# Fitting a nanobody to the thioester hydrolase YbgC

The surface this nanobody is modelled to cover is a patch of strands and adjoining loops, where acidic and basic side chains mix with a few nonpolar ones. It belongs to the acyl-CoA thioester hydrolase YbgC from Planctomycetota. Every structure and binding effect described here is computed rather than measured.

Target sequence, possibly one domain of the protein: MITKYEMHIRVRYQETDAQARVHHANYITYFEVVRTEMLRELGFSYREMEESGLFLVVAEAECKYKAPAVFDDLLCVSVETTRAKGVRIENRYEVRRDDEIIATGRTLLACVDKAGKPRPIPKRLCPPE

Starting nanobody: EVQLVESGGGLVQAGGSLGLSCSASGLDFRLIFNGWYRQAPGKQREFVARISILGRTRYADTVKGRFTISRDNAKNTVYLQMNSLKPEDTAVYYCSSVEDGSREYWGQGTLVTVSS

In silico complex, binder last:
Amino acid sequence: MITKYEMHIRVRYQETDAQARVHHANYITYFEVVRTEMLRELGFSYREMEESGLFLVVAEAECKYKAPAVFDDLLCVSVETTRAKGVRIENRYEVRRDDEIIATGRTLLACVDKAGKPRPIPKRLCPPE
Amino acid sequence: EVQLVESGGGLVQAGGSLGLSCSASGLDFRLIFNGWYRQAPGKQREFVARISILGRTRYADTVKGRFTISRDNAKNTVYLQMNSLKPEDTAVYYCSSVEDGSREYWGQGTLVTVSS
């Protein structure tokens, strides 16, 4: 089961702010992109999960900003699932430009039904014991 | 299928110059970031230089001012001109290619030896 993944993202002009730096909020988007692509590599379908009445919602998101990134930088964004048990998934993230750390982060996802009630995460997302 | 082939490595005396090239197939260079990395014996692979899709260049501090990355999109070839070489530059040099949203591709490497 894949628990680590990385991909490269080119910084686009619209992702930068008036100081010509990637706006801090866009790092949360980069985290979402890389974790979504990791799940796609597992053959996981958010659509099928949602059609079954289960949703993954972000309960917590953290980002630590180490260095600026600018338009046309090539960023390597990585994700690791550090815990996937019960009703929650914890992921950790790293954003690098070549050998330089740009940002690090963490998300906590919760599995819920349409009423917002916690539900066990799908077995496909749990590492075998 | 993506293939990267480095050439131009060899033995050179300190203070000398050497030009590396990397030919790529299976890629559209106009959509690609290209880079050079190196690995000395017993050390981890380290970044040397990168050229963006738009031609912006970045260099490791240890080579800045001495090395120049360039590319020729018509020939699908990326170059590394290495000047004022030092024994510390001795390494296997790898070229890399990256499309946005993809994994990084690597060549087989070419050995550069700088003697005193």

Residues are numbered sequentially along each chain, not by an antibody scheme. Each mutant is compared with its parent, the best design so far.

## L54->R/E104->Q

What happens with arginine in the binder's CDR2 loop and glutamine in CDR3?

Prediction: The pair is expected to reduce affinity and is dropped. Neither parent nor mutant can be placed reliably on the target, so no contacts explain the difference.

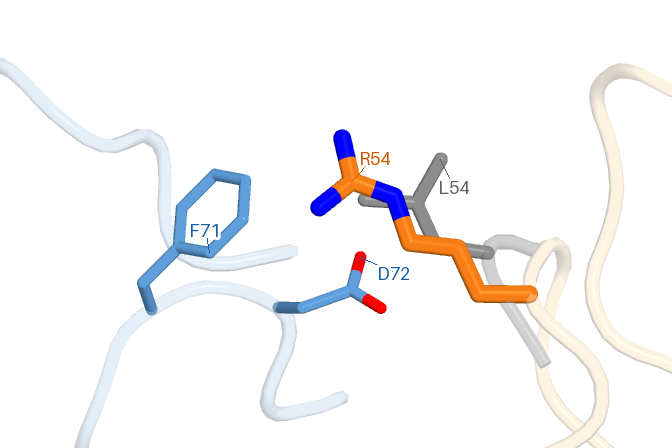
L54->R near target F71 and D72, with the old side chain gray, the new one orange and target residues blue. These views use one predicted model apiece and draw its polar contacts as dashes; some don't hold up in repeat predictions, and the text doesn't count them.

## I53->D/E99->R

How does the binder fare with an acid in CDR2 and a charge reversal in CDR3?

Prediction: It is predicted to bind more tightly and becomes the parent. A defined pose appears, in which binder D53 forms a salt bridge with target R10, while binder R99 only grazes target H8 and L74. The charge pair plausibly helps, though neither mutation is tested alone.

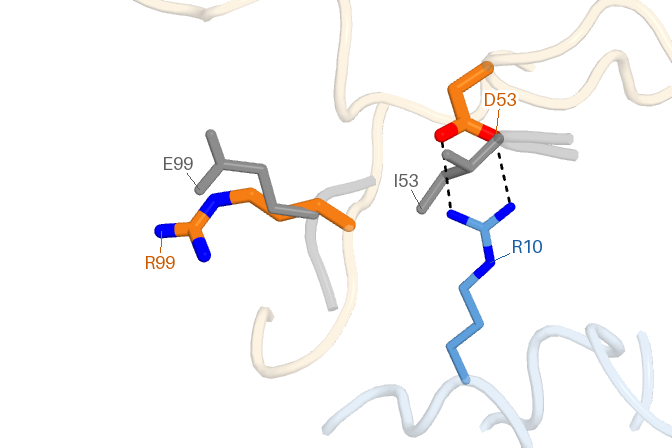
I53->D/E99->R, shown with target R10.

## E104->Q

What does swapping this CDR3 acid for its amide do on its own?

Prediction: The effect is computed to be unfavorable, so E104 stays. It only brushes target H8, yet the glutamine mutant has no reliable pose. The charge may matter, but so light a contact does not explain why.

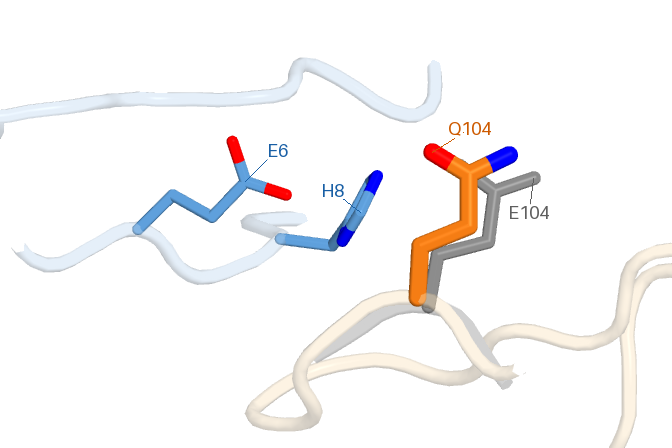
E104->Q beside target E6 and H8.

## F33->Y/V98->E

What if CDR1 gains a hydroxyl and CDR3 a carboxylate?

Prediction: A large predicted loss leaves the parent in place. Binder F33 rests against target R10 and L74, and binder V98 against target H8 and L74, whereas the mutant's placement is uncertain. Burying polar groups near that leucine could be costly.

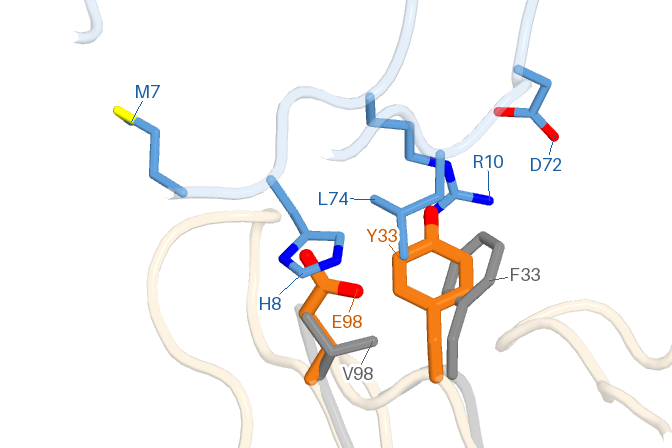
F33->Y/V98->E laid onto the parent's pose, with target H8, R10 and L74.

## R50->N/L54->D

How does a more negative CDR2 compare?

Prediction: This mutant is predicted to bind far more weakly and is set aside. In the parent, binder R50 forms a salt bridge with target D98, and binder L54 skims target R10. Asparagine cannot supply that charge pair, which may be why no clear pose remains.

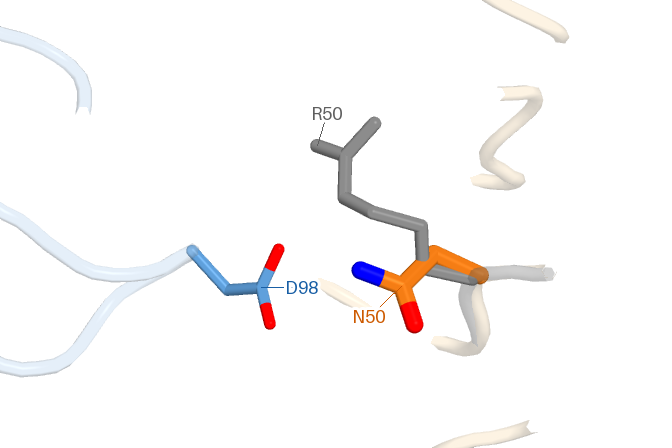
R50->N superimposed on the parent's pose, near target D98.

## R50->M/S102->T

What about methionine at binder position 50, with threonine in CDR3?

Prediction: The predicted effect is strongly negative, and neither mutation is kept. No dependable pose emerges. Methionine also lacks the charge to pair with target D98, and branched threonine might disturb the backbone hydrogen bonding between binder S102 and target H8. Either could be responsible.

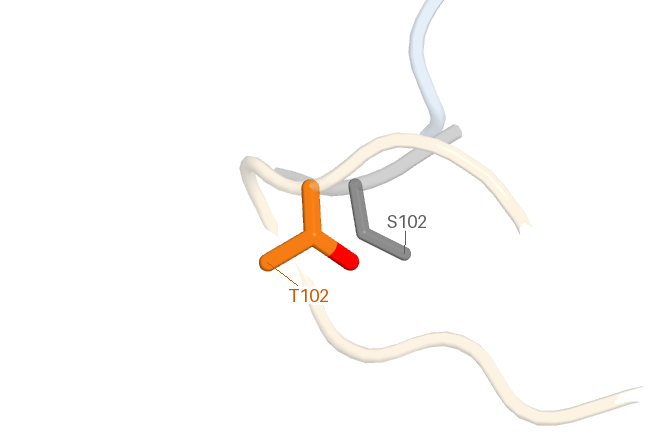
S102->T, with no target residue close enough to draw.

## N34->L/L54->R

What does arginine at binder position 54 do alongside leucine in CDR1?

Prediction: The pair is expected to enhance affinity, and both mutations carry forward. Binder position 34 has no steady target contact before or after. Binder R54 turns a light touch on target R10 into a close approach of like charges, normally a penalty, so the contacts leave this result unexplained.

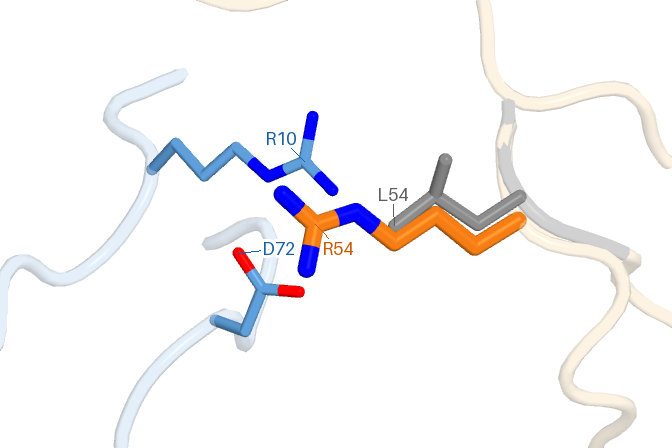
L54->R next to target R10 and D72.

## F33->S/D100->E

What follows from shrinking a CDR1 side chain and lengthening a CDR3 acid?

Prediction: Computed affinity is about unchanged, and the parent stays. Binder S33 only grazes target L74, giving up phenylalanine's packing there and on target R10. Binder E100 still lies against target R10 but loses aspartate's hydrogen bond to that backbone and its salt bridge with target R12.

Elsewhere, binder R56 loses its bonds to target D72, while binder R54 and R103 settle against target D72 and E6, respectively. The new packing may offset the losses.

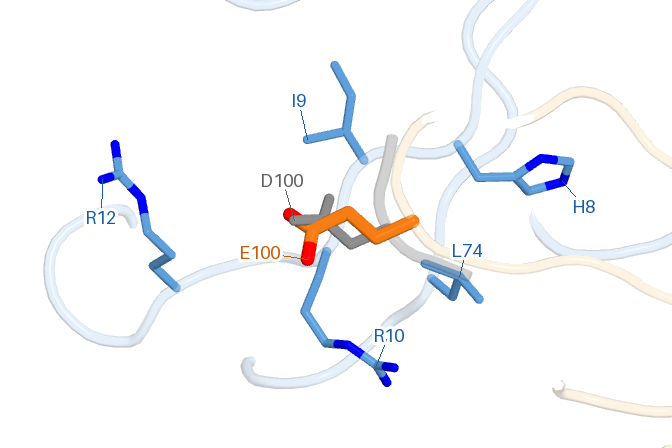
D100->E among target H8, R10, R12 and L74.

## F33->I/D53->L

How do aliphatic side chains fare at these binder positions?

Prediction: They are computed to be highly unfavorable and are discarded. The binder gives up both the ring lying on target R10 and L74 and the acid paired with R10, and its pose becomes uncertain. Losing these together is a plausible cause.

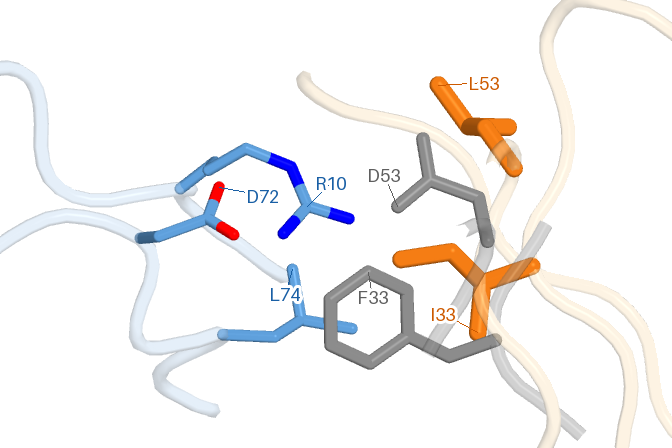
F33->I/D53->L with target R10, D72 and L74.

## R54->Q/S102->Y

What comes of a neutral amide in CDR2 and an aromatic ring in CDR3?

Prediction: The combination is expected to reduce affinity sharply, so the parent stands. Glutamine removes the like charge near target R10, yet the mutant cannot be placed with confidence. Bulky tyrosine may upset the backbone pairing of binder S102 with target H8, though its effect is not isolated.

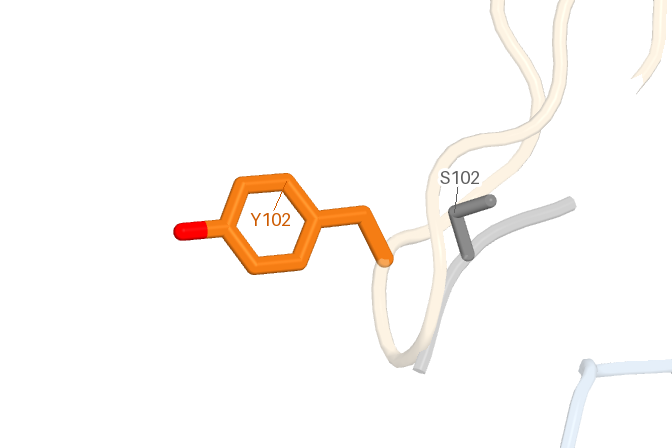
S102->Y, with no target residue near enough to show.

## R58->E/V98->M

What if a CDR2 charge is reversed while a CDR3 side chain grows longer?

Prediction: The result is a large predicted loss, and both mutations are dropped. Binder R58 leans on target R97, despite their like charges, and forms a salt bridge with target D98. The mutant lacks a settled pose. Glutamate could repel target D98, or methionine could crowd target H8 and L74, where valine sits.

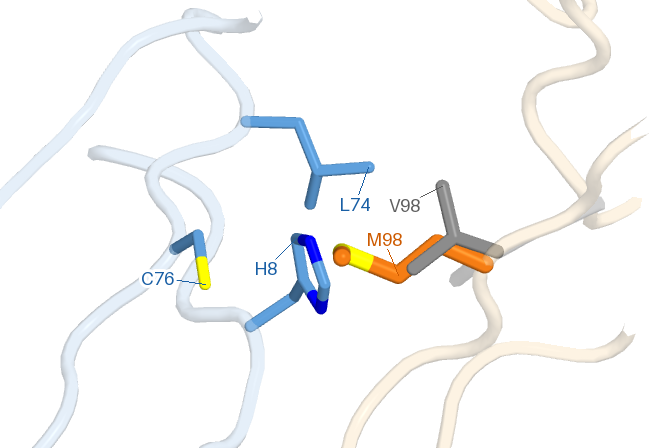
V98->M overlaid on the parent's pose, with target H8, L74 and C76.

## D53->Y

How does tyrosine compare with aspartate in CDR2?

Prediction: The mutant is predicted to bind more weakly, so D53 remains. Tyrosine lies against target R10 and hydrogen-bonds to target D72. Binder R50 also gains packing on target L74, and binder R54 no longer crowds R10's charge. Apparently these changes do not repay the lost salt bridge with R10.

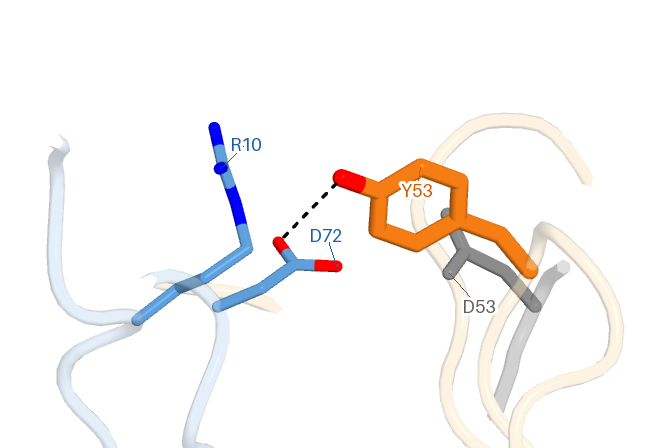
D53->Y beside target R10 and D72.

## I32->S/F33->W

What do neighboring serine and tryptophan do in CDR1?

Prediction: The predicted effect is positive, making this mutant the parent. Binder W33 keeps phenylalanine's packing on target R10 and L74 and also reaches target D73. Binder position 32 makes no lasting target contact in either form. The broader ring may cover the surface better, though serine could contribute indirectly.

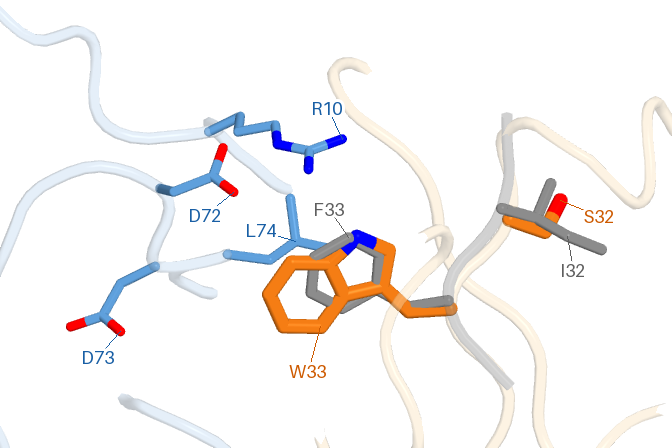
I32->S/F33->W with target R10, D72, D73 and L74.

## G101->Y

What happens when a CDR3 glycine acquires a large side chain?

Prediction: The mutation is computed to be unfavorable and is not kept. Tyrosine preserves the backbone hydrogen bond with target H8 and adds packing on target M7 and V33, so the contacts do not account for the result. The loop may prefer backbone angles that glycine adopts more easily.

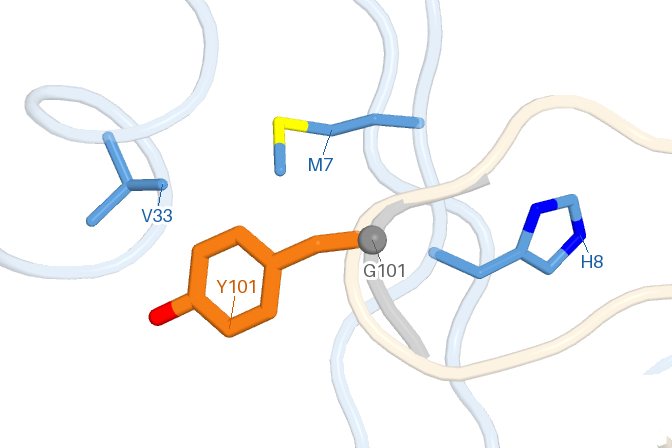
G101->Y near target M7, H8 and V33.

## D100->K

How does the binder respond to lysine in place of this CDR3 aspartate?

Prediction: It is predicted to bind much more weakly, and aspartate stays. Binder D100 presses against target R10 and hydrogen-bonds to its backbone, whereas lysine merely skims target H8, R10 and L74. Lysine's side chain cannot accept that bond, and nearby target arginines probably repel it.

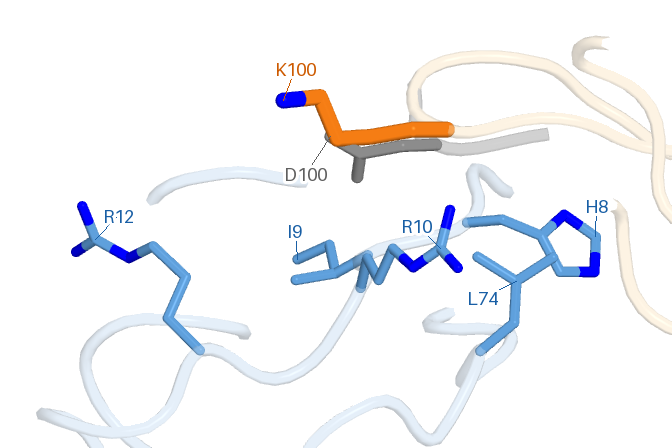
D100->K among target H8, R10, R12 and L74.

## D53->K

What does the same exchange do in CDR2?

Prediction: It is expected to reduce affinity greatly, leaving the parent unchanged. The salt bridge with target R10 becomes a meeting of positive charges, and binder R56 loses its salt bridge with target D72. Together with the tyrosine mutant, this suggests a preference for negative charge at binder position 53.

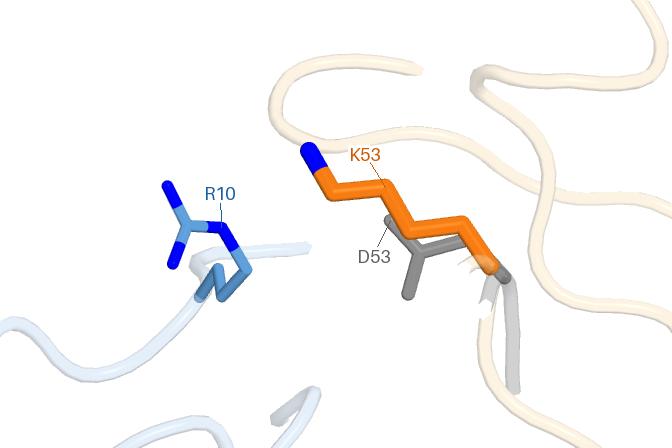
D53->K next to target R10.

## V98->A

What is the effect of trimming this CDR3 valine to alanine?

Prediction: There is a predicted gain, and the mutation is kept. Alanine still rests on target H8 but no longer on target L74, while binder E104 now packs against H8 and hydrogen-bonds to it. The smaller side chain may let the loop settle more closely.

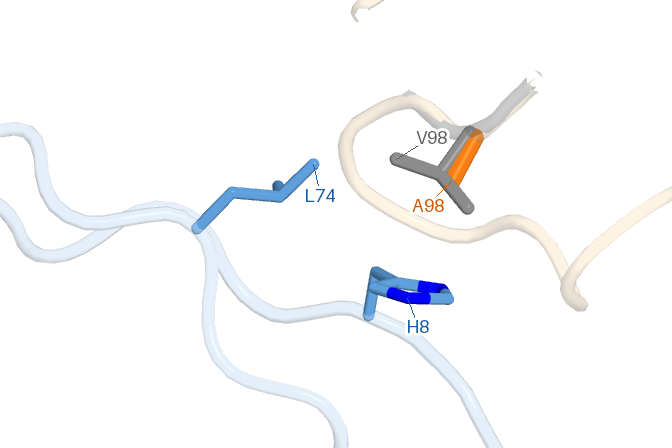
V98->A beside target H8 and L74.

## What does this target want from a binder?

The best design overall carries I32->S/F33->W/N34->L/I53->D/L54->R/V98->A/E99->R. It has a confidently modelled interface and is predicted to bind far more tightly than the starting nanobody.

Final sequence: EVQLVESGGGLVQAGGSLGLSCSASGLDFRLSWLGWYRQAPGKQREFVARISDRGRTRYADTVKGRFTISRDNAKNTVYLQMNSLKPEDTAVYYCSSARDGSREYWGQGTLVTVSS

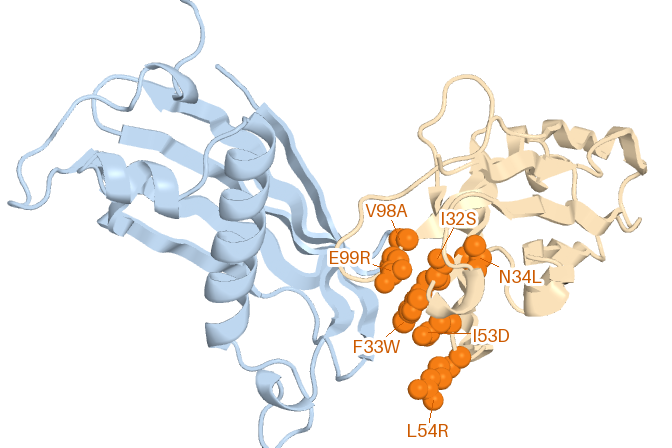
The final complex, with the target pale blue, the binder pale orange and side chains that differ from the start as orange spheres.

The predictions favor charges matched to each part of the surface. Acids suit binder positions 53 and 100, which pair with target R10 and R12, respectively. Arginines suit the acidic sites: binder R50 and R58 pair with target D98, R58 also with target E100, and binder R56 with target D72.

For packing, they favor a design with tryptophan at binder position 33, over target R10, D73 and L74, although serine there is tolerated alongside D100->E. The binder's framework F47, never varied, rests on target D98 and D99. Around target H8, the preferred CDR3 has small residues, with A98 packing and G101 and S102 bonding through their backbones, plus glutamate at 104.

The predictions argue against lysine at binder position 53 or 100, tyrosine at 53 or 101, and glutamine at 104. Replacing binder R50, R58 or S102, or enlarging position 98, also looks risky, though that evidence comes only from paired mutations. Added contacts alone do not ensure a predicted gain.